Reading a nanobody interface, swap by swap

Our target is a DUF6894 domain-containing protein from Hyphomicrobium, possibly just one domain of it: MRYYFHLESGTNIHIDPRGVDFERRTDVINHASAMARDLGDDERWVGWSLRVIDEGNAEVFCVPIRASVLSTK

Our starting binder is a nanobody of 119 residues: QVQLQESGGGLVQAGGSLRLSCAASGSVSRIISVGWYRQAPGKEREFVAAIHGGGRILYRDSVKGRFTISRDNAKNTVYLQMNSLKPEDTAVYYCAAHVLSSYGLFAYWGQGTQVTVSS

Computed backbone of the complex, before any changes:
Amino acid sequence: MRYYFHLESGTNIHIDPRGVDFERRTDVINHASAMARDLGDDERWVGWSLRVIDEGNAEVFCVPIRASVLSTK
Amino acid sequence: QVQLQESGGGLVQAGGSLRLSCAASGSVSRIISVGWYRQAPGKEREFVAAIHGGGRILYRDSVKGRFTISRDNAKNTVYLQMNSLKPEDTAVYYCAAHVLSSYGLFAYWGQGTQVTVSS
């Protein structure tokens, strides 16, 4: 199934128009979590969320982008 | 814009090996993830493996232990080493990447490379 990975902050939304495919929900969650961790290295996106939407427009997962542990000190 | 080009596909006997390459080019700010996906005729495209900027790696269960994803940052290239190939691995293999820009996180897809595993 195709999943889309949008960046959101309040009313601001950056749409992922193409997405990528997964068969298992756990792989989708792990993929989104890994991307959100990497996005935390970029202060522009800290405090945003990565929202995962399926082909039926249902939210599957949402993870906040937090500052990287390496960048907080 | 980012362009992805797959290579390394071909015909191989069951039990054999192939290495696929996904070379990224163009104006990129930051590649967040690169993954391999495959589509057999009459089937949906399915996830195979992904490597993330922080080094995390994901595999579909049916390829764990047989396939290895890796990255050469100097060449902006991601590899899929496929060992112990089976006829059911026959598909067009695509790479796709999520690239971070000032305007968001965008998925880019390659054109695909055919892998055919004969029994």

The site has a helical part, where target His31, Met35, Asp38, Leu39 and Trp45 meet the binder's CDR loops. Target residues 14 to 24, a stretch of strand and loop, meet CDR3 and the framework. Numbering runs sequentially along each chain, without an antibody scheme, and residues belong to the binder unless marked as the target's.

All structures and binding outcomes here come from computation, not measurement. Each round compares a variant with the parent, the best design so far.

Problem 1. Would a variant carrying S33Q, A50T and L105W outcompete the parent for the target?

Solution. No, it is predicted to lose badly. In the parent, Ser33 of CDR1 rests on target Met35, Ala50 of CDR2 grazes target His31, and Leu105 of CDR3 lies against target Leu7 and Met35. The variant has no reliable modelled placement. Every swap adds bulk, so crowding is plausible, but we cannot single one out.

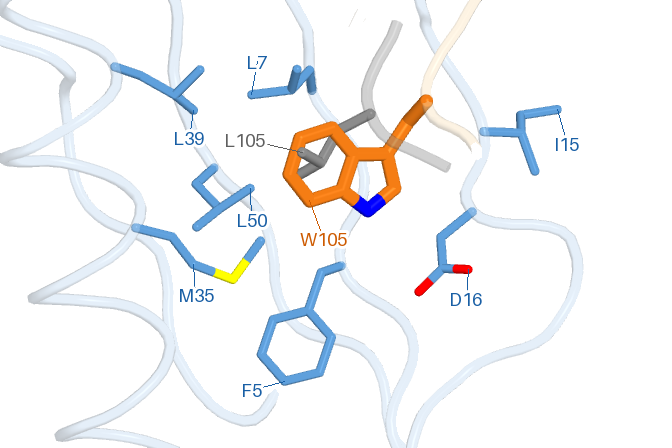
L105W is shown with the old side chain gray, the new one orange, and target residues including Leu7 and Met35 blue. These views use one predicted model apiece and draw its polar contacts as dashes; a bond that most other predictions lack is treated as absent in the text.

Problem 2. Compare S33I alone with the parent: which binds more tightly?

Solution. The parent, by a wide predicted margin. The small Ser33 fits against target Met35, whereas isoleucine leaves no dependable model of the complex. There is probably little room here, which would also fit the glutamine result.

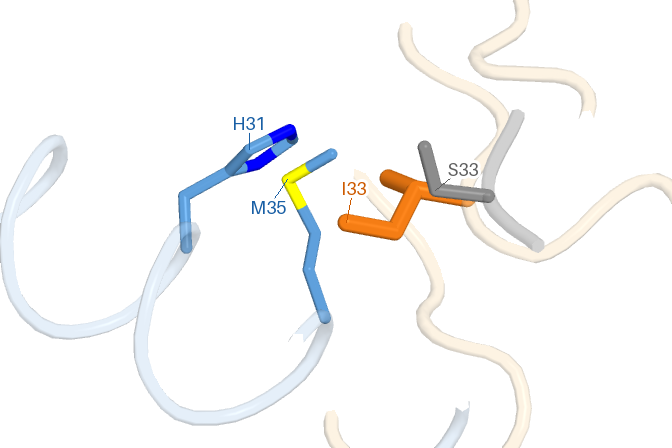
S33I is shown beside target His31 and Met35.

Problem 3. After the CDR2 swaps G53Y, R56Q and L58I, does the binder attach better?

Solution. No, it is expected to attach less well. Gly53 makes a backbone hydrogen bond to target Asp38, while Tyr53 finds no lasting partner. Gln56 removes a positive charge near target Arg37 but only brushes the helix. Ile58 keeps target His31 and trades target Asn30 for Asp27. The lost hydrogen bond may be the main cost.

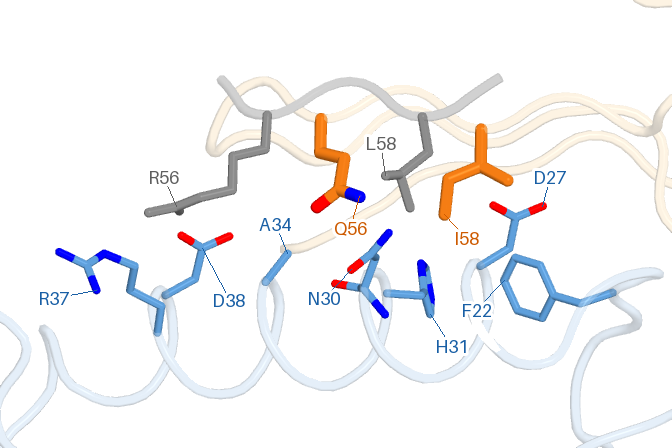
L58I and R56Q are shown with target Asp27, Asn30, His31 and Arg37.

Problem 4. Pick the word for binding after R56K and S101A: stronger or weaker?

Solution. Neither; the predictions are about equal, so the parent stays. Arg56 sits near the like-charged target Arg37, and Lys56 leans on target Ala34. In CDR3, serine and alanine at 101 both skim target Arg44 and Trp45. Framework Phe47 gains a backbone hydrogen bond to target Glu23, without evident net benefit.

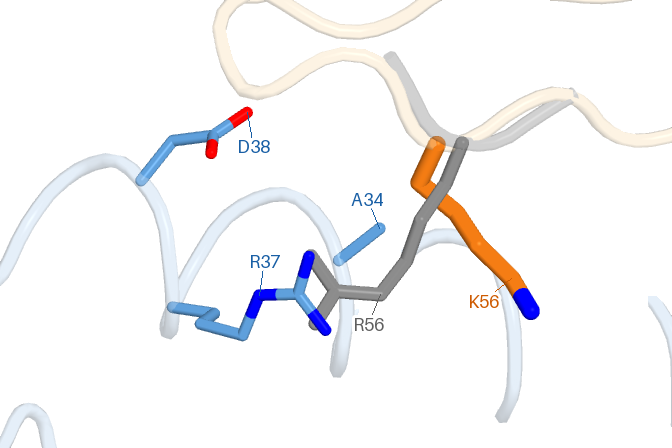
R56K is shown near target Ala34, Arg37 and Asp38.

Problem 5. Is it correct to say that G104L outperforms the parent?

Solution. No, it is predicted to underperform severely. Gly104 in CDR3 lightly touches target Leu7, His14 and Trp45, and with leucine no convincing complex emerges. Light contact need not mean spare room: the loop may need glycine's small size or its unusual backbone angles.

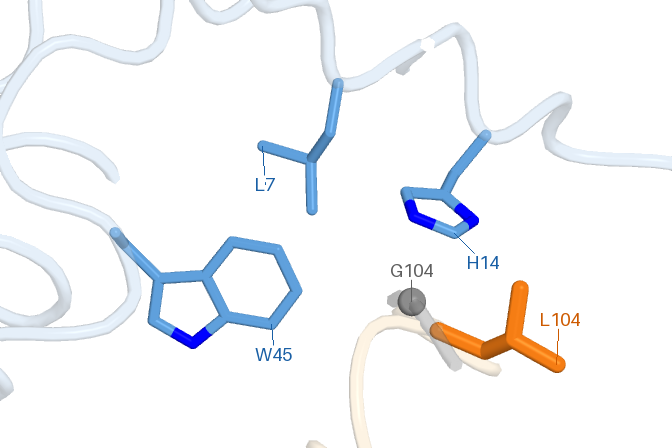
G104L is shown among target Leu7, His14 and Trp45.

Problem 6. Would R56E, H98V and Y103N together outcompete the parent?

Solution. No, we expect a heavy loss. In the parent's CDR3, His98 nestles against target Phe5, Val20 and Met35 and hydrogen-bonds to target Asp16, while the Tyr103 backbone bonds to target His14. The variant cannot be placed with confidence. Glu56 ought to suit target Arg37, but any benefit may be outweighed by losing the polar ring at 98.

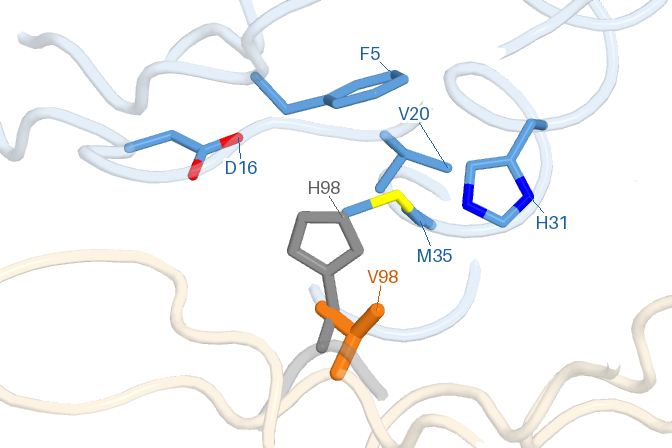
H98V is shown with target Phe5, Asp16, Val20 and Met35.

Problem 7. Set A107L beside the parent: which holds the target more tightly?

Solution. The parent does, by prediction. Ala107 in CDR3 lies against target Arg18 and Gly19, its backbone hydrogen-bonded to that arginine. With leucine the binding arrangement is uncertain. A longer side chain plausibly obstructs the close approach that a backbone bond requires.

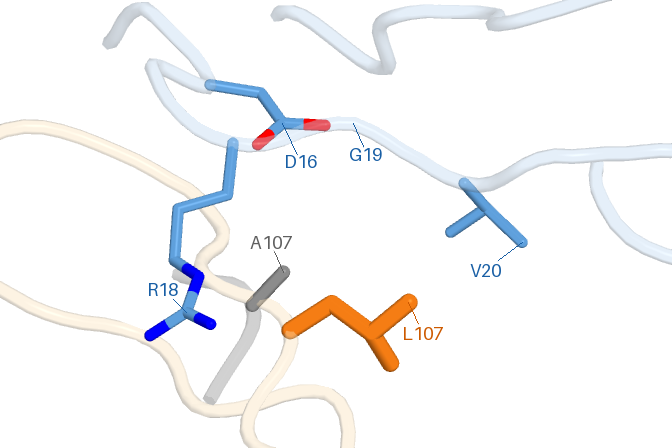
A107L is shown beside target Asp16, Arg18, Gly19 and Val20.

Problem 8. Can you say whether L100V with G104R makes the binder attach better?

Solution. It attaches far less well in the prediction. Leu100 of CDR3 presses on target Leu39 and Trp45, and Gly104 brushes that same tryptophan. The variant yields no trustworthy contacts. Since leucine alone at 104 is so costly, arginine is our likelier suspect, and this round cannot judge Val100 separately.

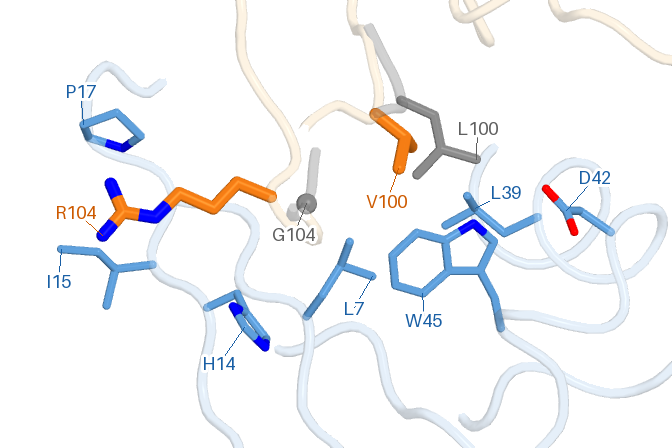
L100V and G104R are shown with target Leu7, His14, Leu39 and Trp45.

Problem 9. Which word fits binding after H98L: stronger or weaker?

Solution. Weaker, and the computed drop is large. Leucine could in principle suit target Phe5, Val20 and Met35, but it cannot replace histidine's hydrogen bond to target Asp16, and no credible complex results. We infer that hydrophobicity alone is insufficient here; polarity or shape matters too.

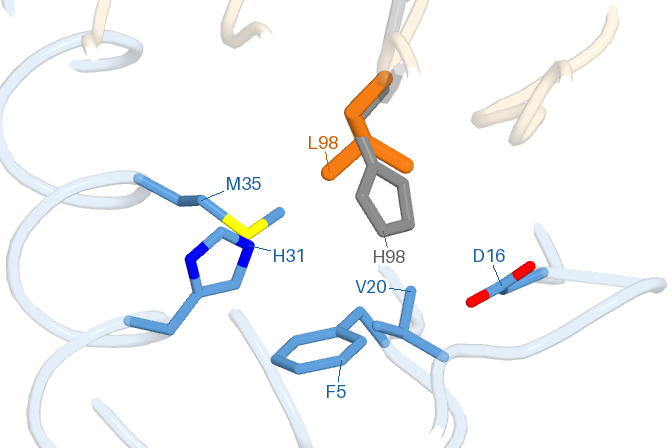
H98L is shown among target Phe5, Asp16, Val20, His31 and Met35.

Problem 10. Is it fair to say that H52R, R56N and S101L together outperform the parent?

Solution. No, predicted binding falls far short. His52 of CDR2 hydrogen-bonds to target His31 and rests against it and target Ala34. Arg56 neighbours target Arg37, and Ser101 makes only glancing contact. The variant finds no clear placement. Replacing a fitted ring with a long, charged arginine may be responsible, though the swaps are not separated.

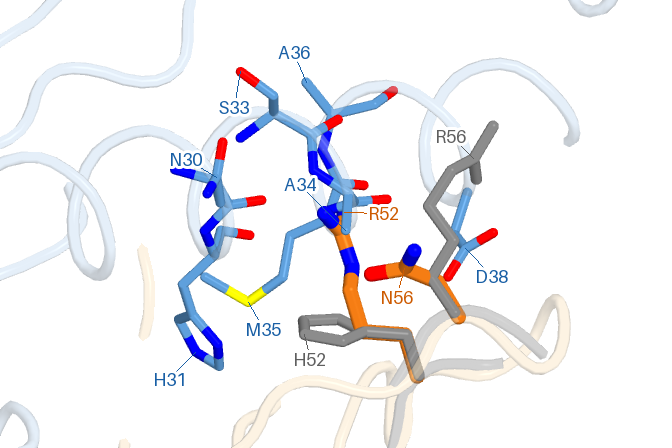
H52R and R56N are shown near target His31, Ala34 and Asp38, with the variant laid onto the parent's pose.

Problem 11. Would the I32E variant outcompete the parent?

Solution. Yes, it is predicted to, and it becomes the parent. Ile32 in CDR1 contacts target Met35 and Leu39. Glu32 keeps the methionine contact and lies against target Asp38. That brings two negative charges together, so the contacts do not explain the gain.

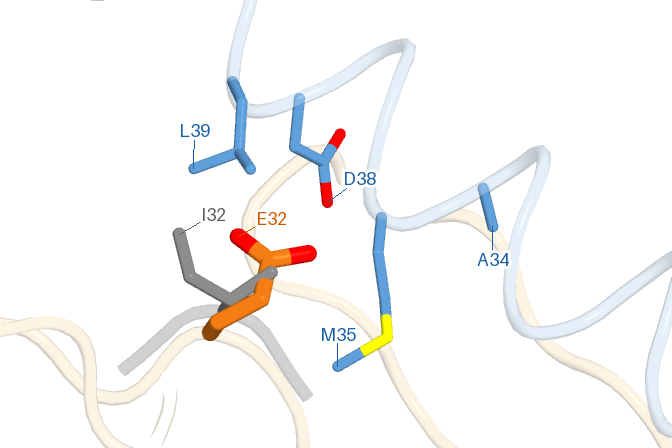
I32E is shown beside target Met35, Asp38 and Leu39.

Problem 12. Compare a variant carrying E32I, G54S and Y103G with this parent: which binds more tightly?

Solution. The parent is predicted to. Ile32 returns to target Met35 and Leu39, and Ser54 preserves glycine's backbone bond from CDR2 to target Asp38. Gly103 makes a backbone bond to target His14, which Tyr103 only grazes in this parent. None of this looks harmful; undoing the previous round's swap may account for the loss.

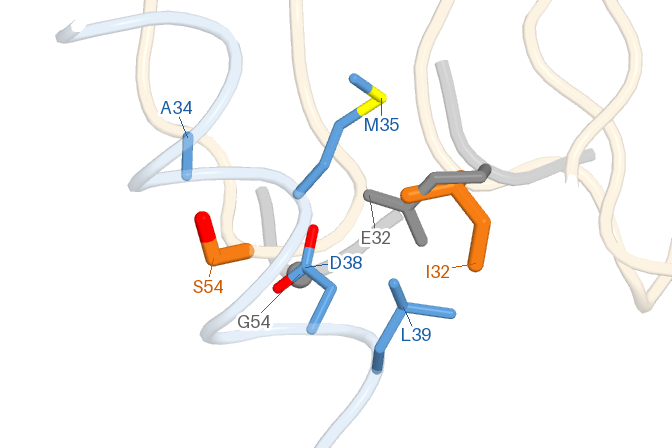
E32I and G54S are shown with target Ala34, Met35, Asp38 and Leu39.

Problem 13. Does the binder attach better after R30S and E32D?

Solution. No, modelled attachment is much poorer. In this parent, Arg30 of CDR1 skims target Asp38, Leu39 and Asp42, while Glu32 reaches target Met35. The variant's position is unresolved. Perhaps the shorter aspartate keeps the repulsion but loses the packing, while serine removes a positive charge beside an acidic patch.

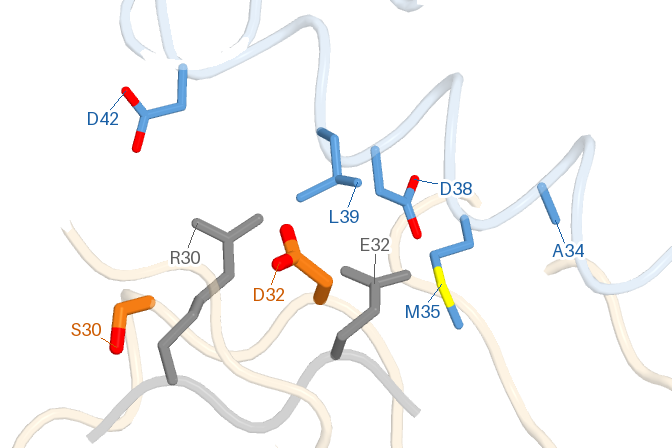
E32D and R30S are shown near target Met35, Asp38 and Asp42.

Problem 14. Choose the word for binding with E32I and H52Y: stronger or weaker?

Solution. Neither; computed binding is about equal, and the parent stays. Ile32 trades target Asp38 for Leu39. Tyr52 keeps histidine's contacts, including the hydrogen bond to target His31, and adds target Met35. Elsewhere, Ser33 gains contact with that methionine and His98 bonds to target His31, which Leu58 stops touching. Gains and losses may cancel.

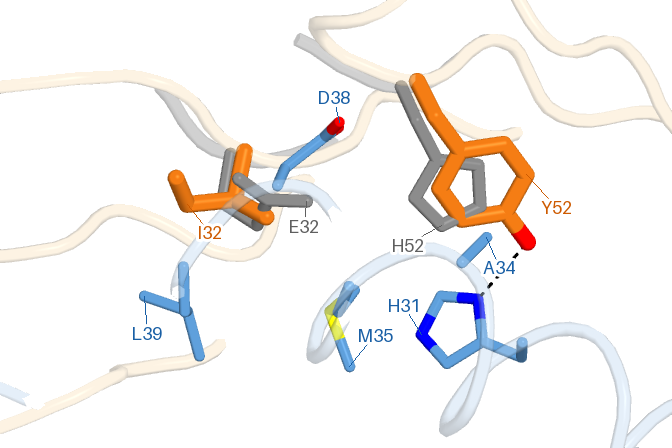
H52Y and E32I are shown with target His31, Ala34, Met35 and Leu39.

Problem 15. Is it correct that S102D with F106T outperforms the parent?

Solution. Yes, by a large predicted margin, and both CDR3 swaps carry forward. Ser102 merely brushes target His14, Arg44 and Trp45, whereas Asp102 forms a salt bridge with that arginine. Thr106 rests on target Pro17, as phenylalanine does. The new charge pair is the likeliest explanation, although neither swap is tested alone.

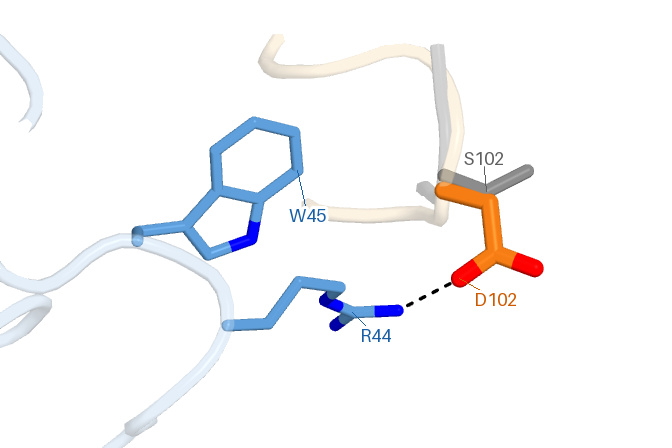
S102D is shown beside target Arg44 and Trp45.

Problem 16. Would E32I, H98Q and L100V together outcompete this new parent?

Solution. Yes, the prediction favors them, and all three are kept. Ile32 holds target Met35 and Leu39 without placing a negative charge beside target Asp38. Gln98 keeps target Val20 and Met35, gives up target Phe5, and hydrogen-bonds to target His31 instead of Asp16. Val100 retains leucine's partners, target Leu39 and Trp45.

Nearby, Leu105 gains target Phe5 and Met35, and Ala107 moves its backbone bond from target Asp16 to Arg18 while losing its packing on that arginine. Arg30 loses a bond to the backbone of target Asp38. Charge relief and repacking may both help, but we cannot apportion the credit.

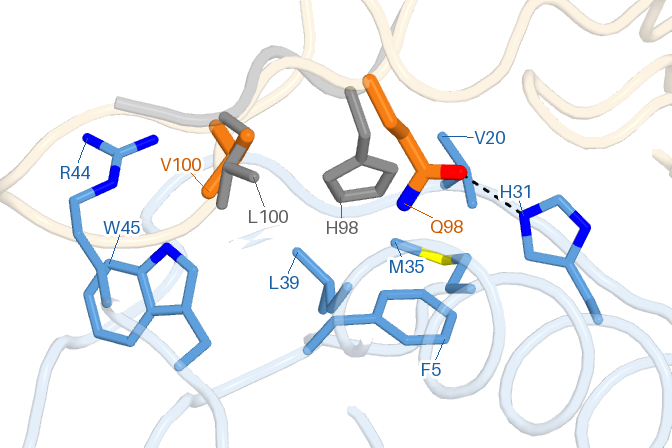
H98Q and L100V are shown with target Val20, His31, Met35, Leu39 and Trp45.

The best design overall carries H98Q, L100V, S102D and F106T, and is predicted to bind far better than the start: QVQLQESGGGLVQAGGSLRLSCAASGSVSRIISVGWYRQAPGKEREFVAAIHGGGRILYRDSVKGRFTISRDNAKNTVYLQMNSLKPEDTAVYYCAAQVVSDYGLTAYWGQGTQVTVSS

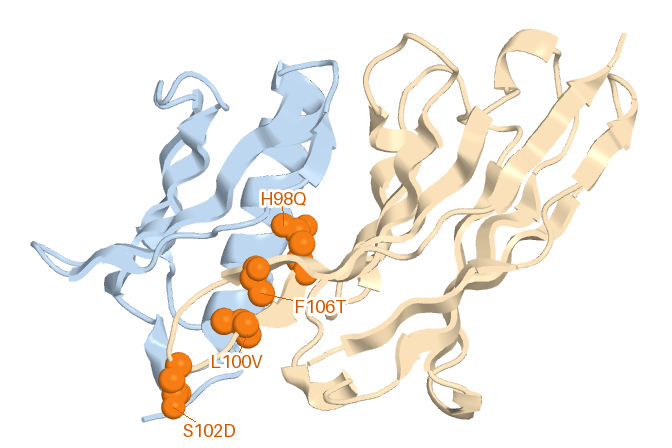
The whole final complex is shown with the target pale blue, the binder pale orange, and side chains that differ from the start as orange spheres.

So what does this target want? The predictions favor moderately sized hydrophobic side chains over target Phe5, Leu7, Met35, Leu39 and Trp45, supplied by Ile32, Val100 and Leu105. Leucine also serves at 100. Position 32 depends on context: glutamate wins as a single swap, yet the best design has isoleucine.

Around that patch, the predictions favor side chains that both pack and hydrogen-bond: histidine or perhaps tyrosine at 52, and glutamine or histidine at 98. They favor an acid at 102 facing target Arg44, accompanied by threonine at 106. Backbone bonds join Gly53 and Gly54 to target Asp38, and Ala107 to target Arg18. The framework, never varied here, lays Tyr37, Phe47 and Trp109 along target residues 20 to 22 and pairs Arg60 with target Glu23.

The predictions disfavor added bulk at 33, 104 and 107, and a purely hydrophobic side chain at 98. With less certainty, because these swaps come in groups, they also argue against arginine at 52, large aromatics at 53 and 105, and shortening the acid at 32 while removing Arg30.